# A nanobody against 5-carboxymethyl-2-hydroxymuconate isomerase

The nanobody covered a mostly helical surface of 5-carboxymethyl-2-hydroxymuconate isomerase from an unclassified Rhizobacter, where alanines and leucines lay among charged residues beside a loop. All structures and binding effects described here came from computation, not measurement.

Target sequence: MPVERMMRAVHDAALASELFTVGDVKIRVLVHEHSLVGGINADFVHVFAYVLTGRSEAERKTLSAGIVRGLAALMPAVQAVSCDVREMDRATFSNRRNAGID

Starting nanobody: QVQLVETGGGLVQPGGSLRLSCTASGFDFSSNPMTWYRQAPGKQRELVAVIGPSGGRTNYTDSVRGRFTISRDNTKNMVYLQMNSLKPEDTAVYYCNVAFLGSWGQGTQVTVSS

The predicted pose of the binder on its target:
Amino acid sequence: MPVERMMRAVHDAALASELFTVGDVKIRVLVHEHSLVGGINADFVHVFAYVLTGRSEAERKTLSAGIVRGLAALMPAVQAVSCDVREMDRATFSNRRNAGID
Amino acid sequence: QVQLVETGGGLVQPGGSLRLSCTASGFDFSSNPMTWYRQAPGKQRELVAVIGPSGGRTNYTDSVRGRFTISRDNTKNMVYLQMNSLKPEDTAVYYCNVAFLGSWGQGTQVTVSS
């Protein structure tokens, strides 16, 4: 599948969730040469979405469901599509802005 | 075949308004988020606005927030961009998009100039 279109699907779903500022969404893809699903050679897609604490369970579910829906529409032949939302601790998270570089 | 056709661009004075339209066909429109992008000469294409499948959730790049409104009509397979308080920096070709589409249409030119 075209990696660029996969990244756009995840990006658009993330922004449609209203949980993020446009510039804060960062996406990269790792493609693995070998994969099994149920013991059979088959493709699957799994998304790890890391968000800062402060979003409700419902907001996080909306995000993961939107991502899966967008990817499933792009790749209807790929049956195993999933997304897991993990929380990053806001108190220990650093970026250029809160570290005083910008 | 997936097709997105943009219309509604034109020449306007600063402070003016335009409404862009996008007609979608060839896919399940109401199940997909839709986006508007723009590209000014010599610049990278940038996201302007996104709208969720039902139309209830939206997001905007900071430079247009409060001035532009994205909306959709799932009964007509249309997405819109209402552009108010236009500034010269809004001059660009505007494209609508759905993420799985592998190519860009011709877009619609918006020019804001006195």

Numbering is sequential along each chain, without an antibody scheme. Initially, the binder's CDR3 met target Arg8, Ala9 and Leu74, CDR1 met Asp12, and CDR2 mainly followed the stretch from Asp12 to Phe20.

## Step 1: Binder Arg57

With glycine in place of Arg57, predicted binding was enhanced. This CDR2 arginine had rested against target Ala16, Ser17, Glu18 and Thr62 and hydrogen-bonded to the Ser17 backbone. Glycine only grazed Ala16 and Glu18, so relief of crowding or backbone strain may have outweighed the lost contacts. The variant became the current lead.

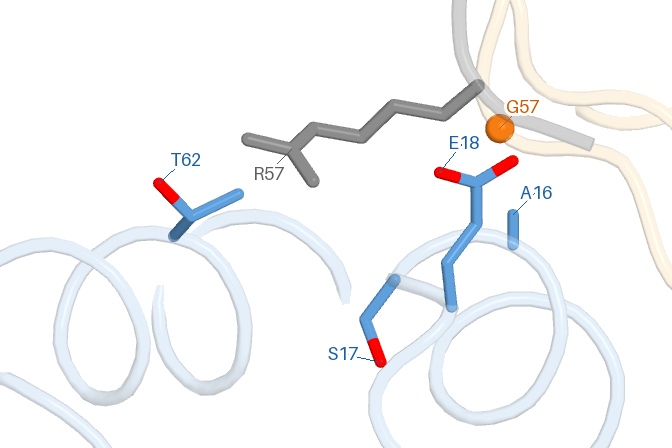
Glycine (orange) in place of binder Arg57 (gray), with target Ala16, Ser17, Glu18 and Thr62 (blue). Only one of the repeated predictions is pictured each time, with dashes for its possible hydrogen bonds; a bond that most other predictions lack is treated as absent in the text.

## Step 2: Binder Ala99

Proline in place of Ala99 brought a large predicted loss in binding. The CDR3 alanine had nestled against target Arg8 and Ala9, whereas the variant could not be placed reliably. Proline restricts the backbone and lacks an amide hydrogen, either of which may have disturbed that close fit.

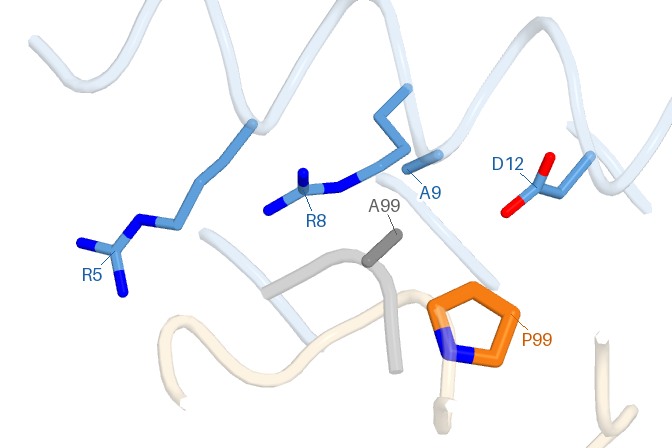
Proline in place of binder Ala99, with target Arg5, Arg8, Ala9 and Asp12.

## Step 3: Binder Thr35

With serine in place of Thr35, the modelled interface became weaker. In CDR1, packing against target Asp12 gave way to a hydrogen bond with it, which apparently did not compensate for losing threonine's methyl group.

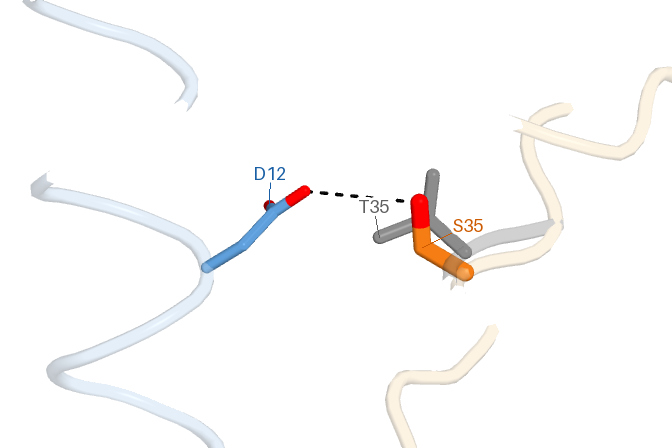
Serine in place of binder Thr35, with target Asp12.

## Step 4: Binder Ser31

Given leucine in place of Ser31, the variant was expected to bind about as well as the current lead. Neither CDR1 residue touched the target consistently. Binder Val98 gained a backbone hydrogen bond to target Arg8 without evident benefit, and the edit was dropped.

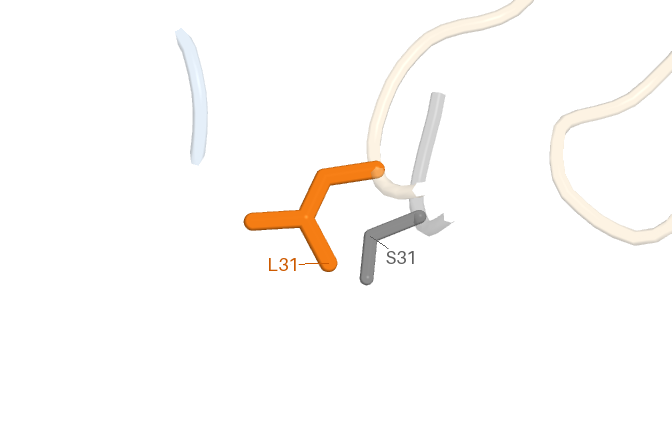
Leucine in place of binder Ser31, with no target residue near enough to draw.

## Step 5: Binder Phe100

With alanine in place of Phe100, predicted binding was greatly enhanced. Phenylalanine had leaned on target Leu74 and made a backbone hydrogen bond to target Arg5. Alanine merely brushed both, and binder Asn97 lost its hydrogen bond to target Arg8. These contacts did not explain the gain, although CDR3 may have settled more easily without the ring. This variant became the current lead.

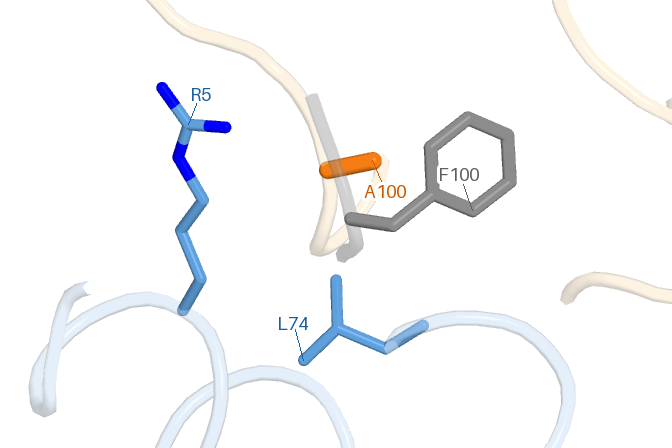
Alanine in place of binder Phe100, with target Arg5 and Leu74.

## Step 6: Binder Gly57

Leucine in place of Gly57 meant a loss in computed binding, despite fuller contact with target Ala16 and Glu18. Glycine stayed, having outperformed both a charged and a hydrophobic residue, which suggested that small size or backbone freedom mattered here.

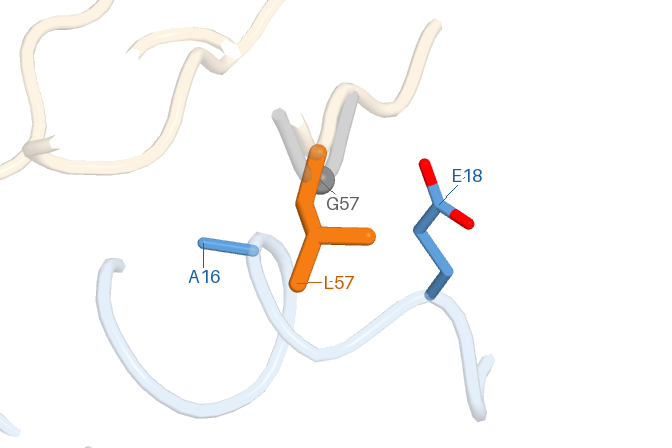
Leucine in place of binder Gly57, with target Ala16 and Glu18.

## Step 7: Binder Ser31

With leucine in place of Ser31, now alongside binder Ala100, the modelled interface was about as strong as before. Leucine just reached target Ala73, where serine had made no lasting contact, while binder Ala99 lost a backbone hydrogen bond to target Arg8. Serine was retained.

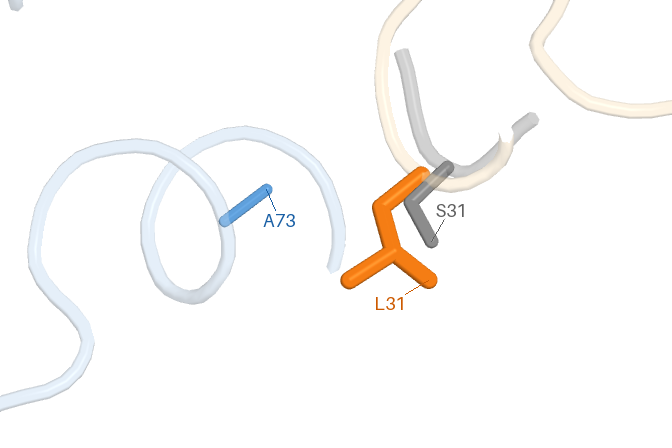
Leucine in place of binder Ser31, with target Ala73.

## Step 8: Binder Ala99

Given tyrosine in place of Ala99, binding was expected to fall far short of the current lead's. Alanine had fitted against target Arg8 and Ala9, its backbone hydrogen-bonded to Arg8. No dependable complex emerged with tyrosine, plausibly because the ring lacked room.

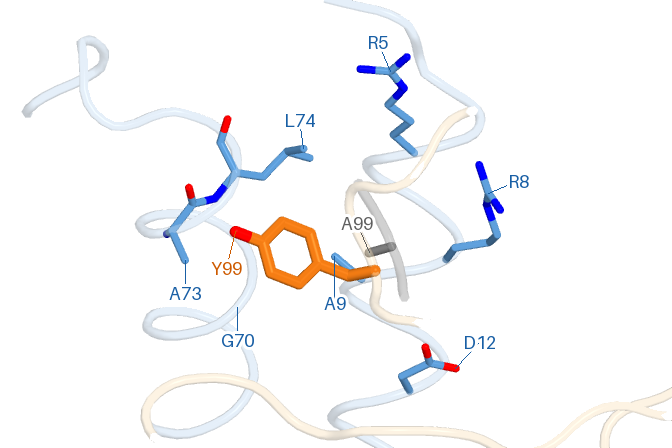
Tyrosine in place of binder Ala99, with target residues including Arg8, Ala9, Ala73 and Leu74.

## Step 9: Binder Pro33

With glutamate in place of Pro33, predicted binding was sharply reduced. Proline had lain against target Asp12, but the variant's placement was uncertain. Glutamate may have repelled that aspartate while also loosening CDR1.

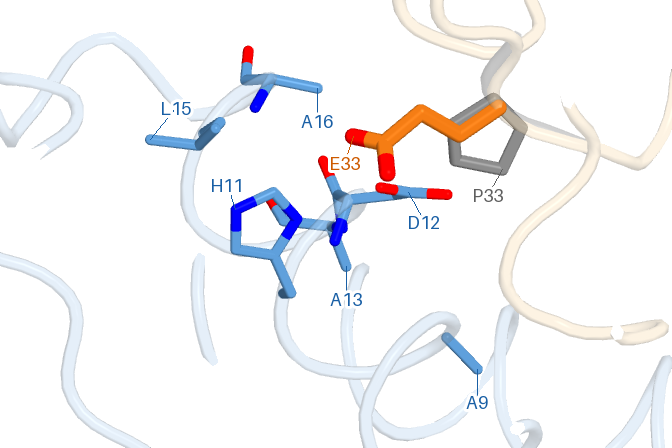
Glutamate in place of binder Pro33, overlaid on the earlier pose, with target residues including His11, Asp12 and Ala13.

## Step 10: Binder Asn97

Glutamate in place of Asn97 produced a large loss in computed binding. It formed a salt bridge with target Arg8, which asparagine had only skimmed. However, binder Ala99 and Leu101 lost their backbone hydrogen bonds to Arg8, and Ala99 lost its packing against target Ala9. The new charge may have drawn the arginine away from the CDR3 backbone.

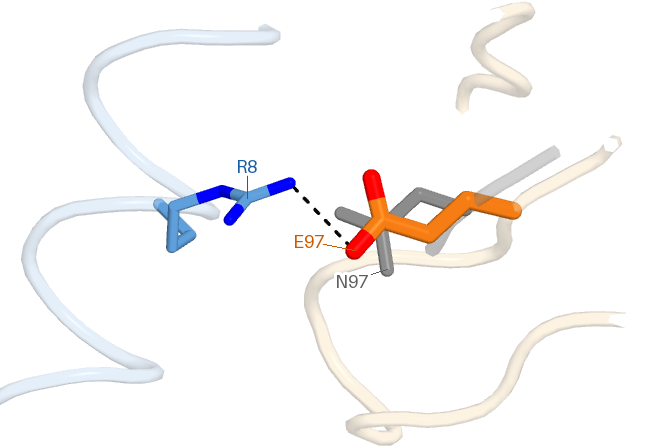
Glutamate in place of binder Asn97, with target Arg8.

## Step 11: Binder Ile51

With histidine in place of Ile51, the modelled interface became neither clearly stronger nor weaker. Neither residue at this CDR2 position engaged the target steadily, which probably explained the tolerance. The edit was not kept.

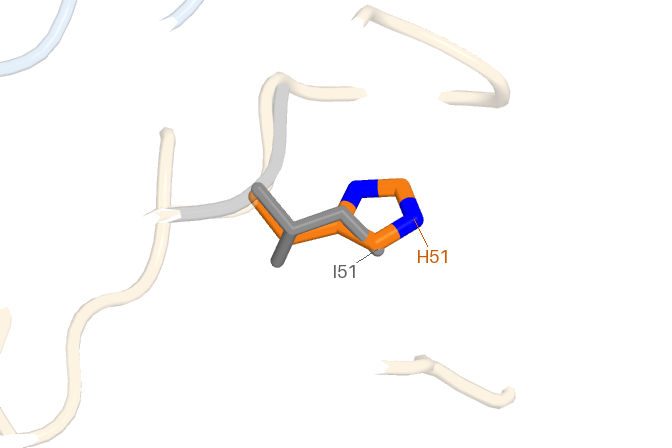
Histidine in place of binder Ile51, with no target residue near enough to draw.

## Step 12: Binder Ala99

Given glutamate in place of Ala99, the variant was expected to bind far less well than the current lead. Alanine's close fit against target Arg8 and Ala9 gave way to an unresolved arrangement. Any attraction to the arginine apparently could not offset a longer, charged side chain in a tight space.

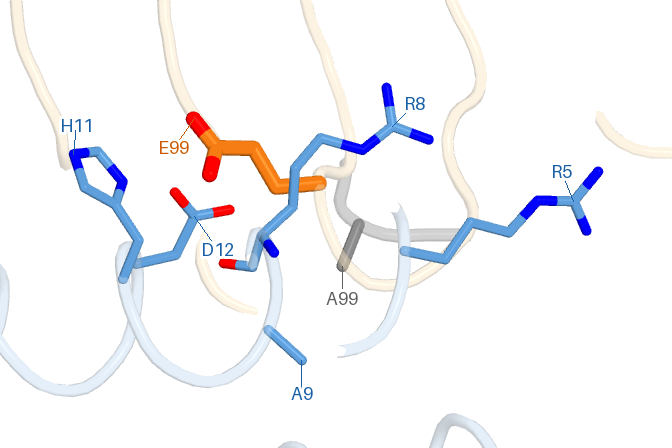
Glutamate in place of binder Ala99, overlaid on the earlier pose, with target residues including Arg8, Ala9 and Asp12.

## Step 13: Binder Thr35

With histidine in place of Thr35, predicted binding was greatly reduced. Threonine by then touched target Asp12 only lightly, and the variant had no convincing bound position. Since serine had also fared worse, the site seemed suited to threonine's size and branched shape.

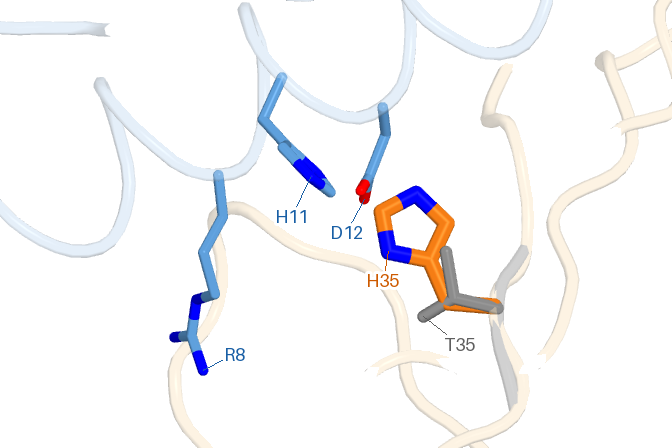
Histidine in place of binder Thr35, overlaid on the earlier pose, with target Arg8, His11 and Asp12.

## Step 14: Binder Asn97

Tyrosine in place of Asn97 led to a steep predicted loss in binding. Asparagine had made glancing contact with target Arg8, while tyrosine yielded no trustworthy complex. Like glutamate, it may have upset the arginine's seating against CDR3.

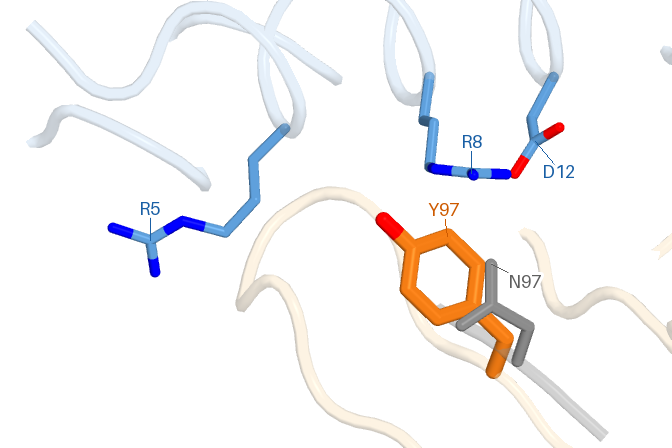
Tyrosine in place of binder Asn97, with target Arg5, Arg8 and Asp12.

## Step 15: Binder Thr58

With leucine in place of Thr58, the modelled interface kept roughly its strength. Threonine's backbone had hydrogen-bonded to target Glu18. Leucine scarcely met that residue, but the backbone of binder Gly57 took up the bond, perhaps compensating. Threonine stayed.

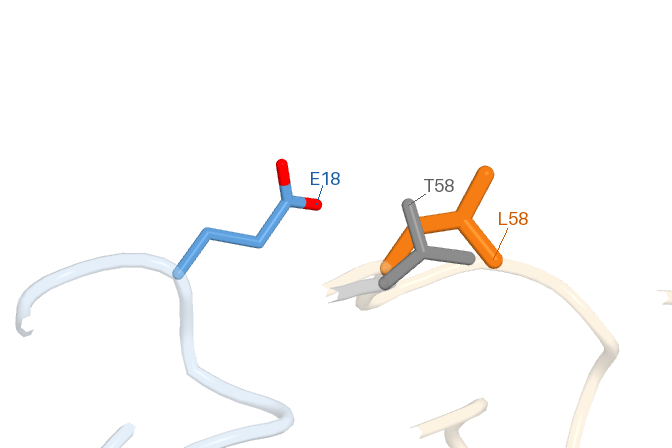
Leucine in place of binder Thr58, with target Glu18.

## Step 16: Binder Ala99

Given leucine in place of Ala99, the variant was expected to trail far behind the current lead in binding. It could not be positioned with confidence, whereas alanine had sat against target Arg8 and Ala9. Even nonpolar bulk seemed too much here.

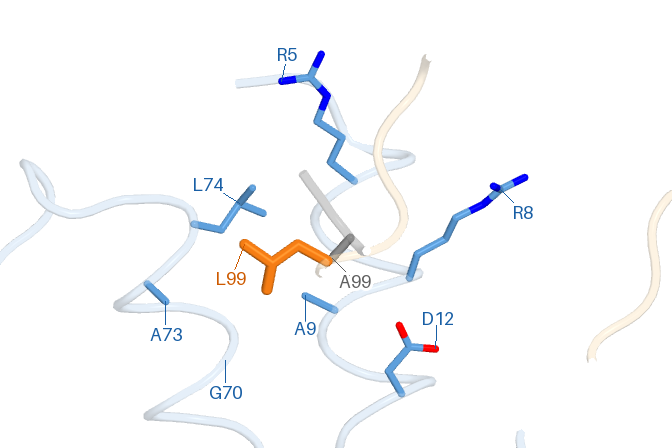
Leucine in place of binder Ala99, with target residues including Arg8, Ala9, Ala73 and Leu74.

## The resulting design

The best design came from step 5, carrying glycine in place of Arg57 and alanine in place of Phe100. It was predicted to bind far better than the starting nanobody, with a confidently modelled interface.

Final nanobody: QVQLVETGGGLVQPGGSLRLSCTASGFDFSSNPMTWYRQAPGKQRELVAVIGPSGGGTNYTDSVRGRFTISRDNTKNMVYLQMNSLKPEDTAVYYCNVAALGSWGQGTQVTVSS

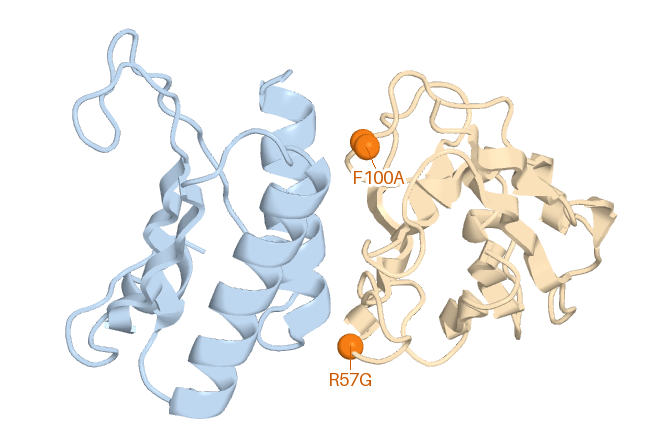
The final complex, with the target pale blue, the binder pale orange and edited positions 57 and 100 as orange spheres.

## What this target wants from a binder

The predictions favored a close fit built around backbone hydrogen bonds. The backbones of binder Ala99 and Leu101 held target Arg8, and that of Thr58 held target Glu18, while Asn59 offered its polar amide to the target backbone at Leu15 and Phe20. Nonpolar binder residues supplied packing: Pro33 against target Asp12, Val50 against Asp12 and Leu15, and framework Leu47 against Leu15 and Val22. Binder positions 47, 50, 59 and 101 were never varied.

Among the binder residues tried, the models preferred glycine at 57, alanine at 99 and 100, proline at 33, threonine at 35 and neutral asparagine at 97. Positions 31, 51 and 58 tolerated their edits without gain. The predictions argued against proline or larger side chains at 99, bulk at 35, 57, 97 or 100, and glutamate at 33 or 97, even where it offered a salt bridge.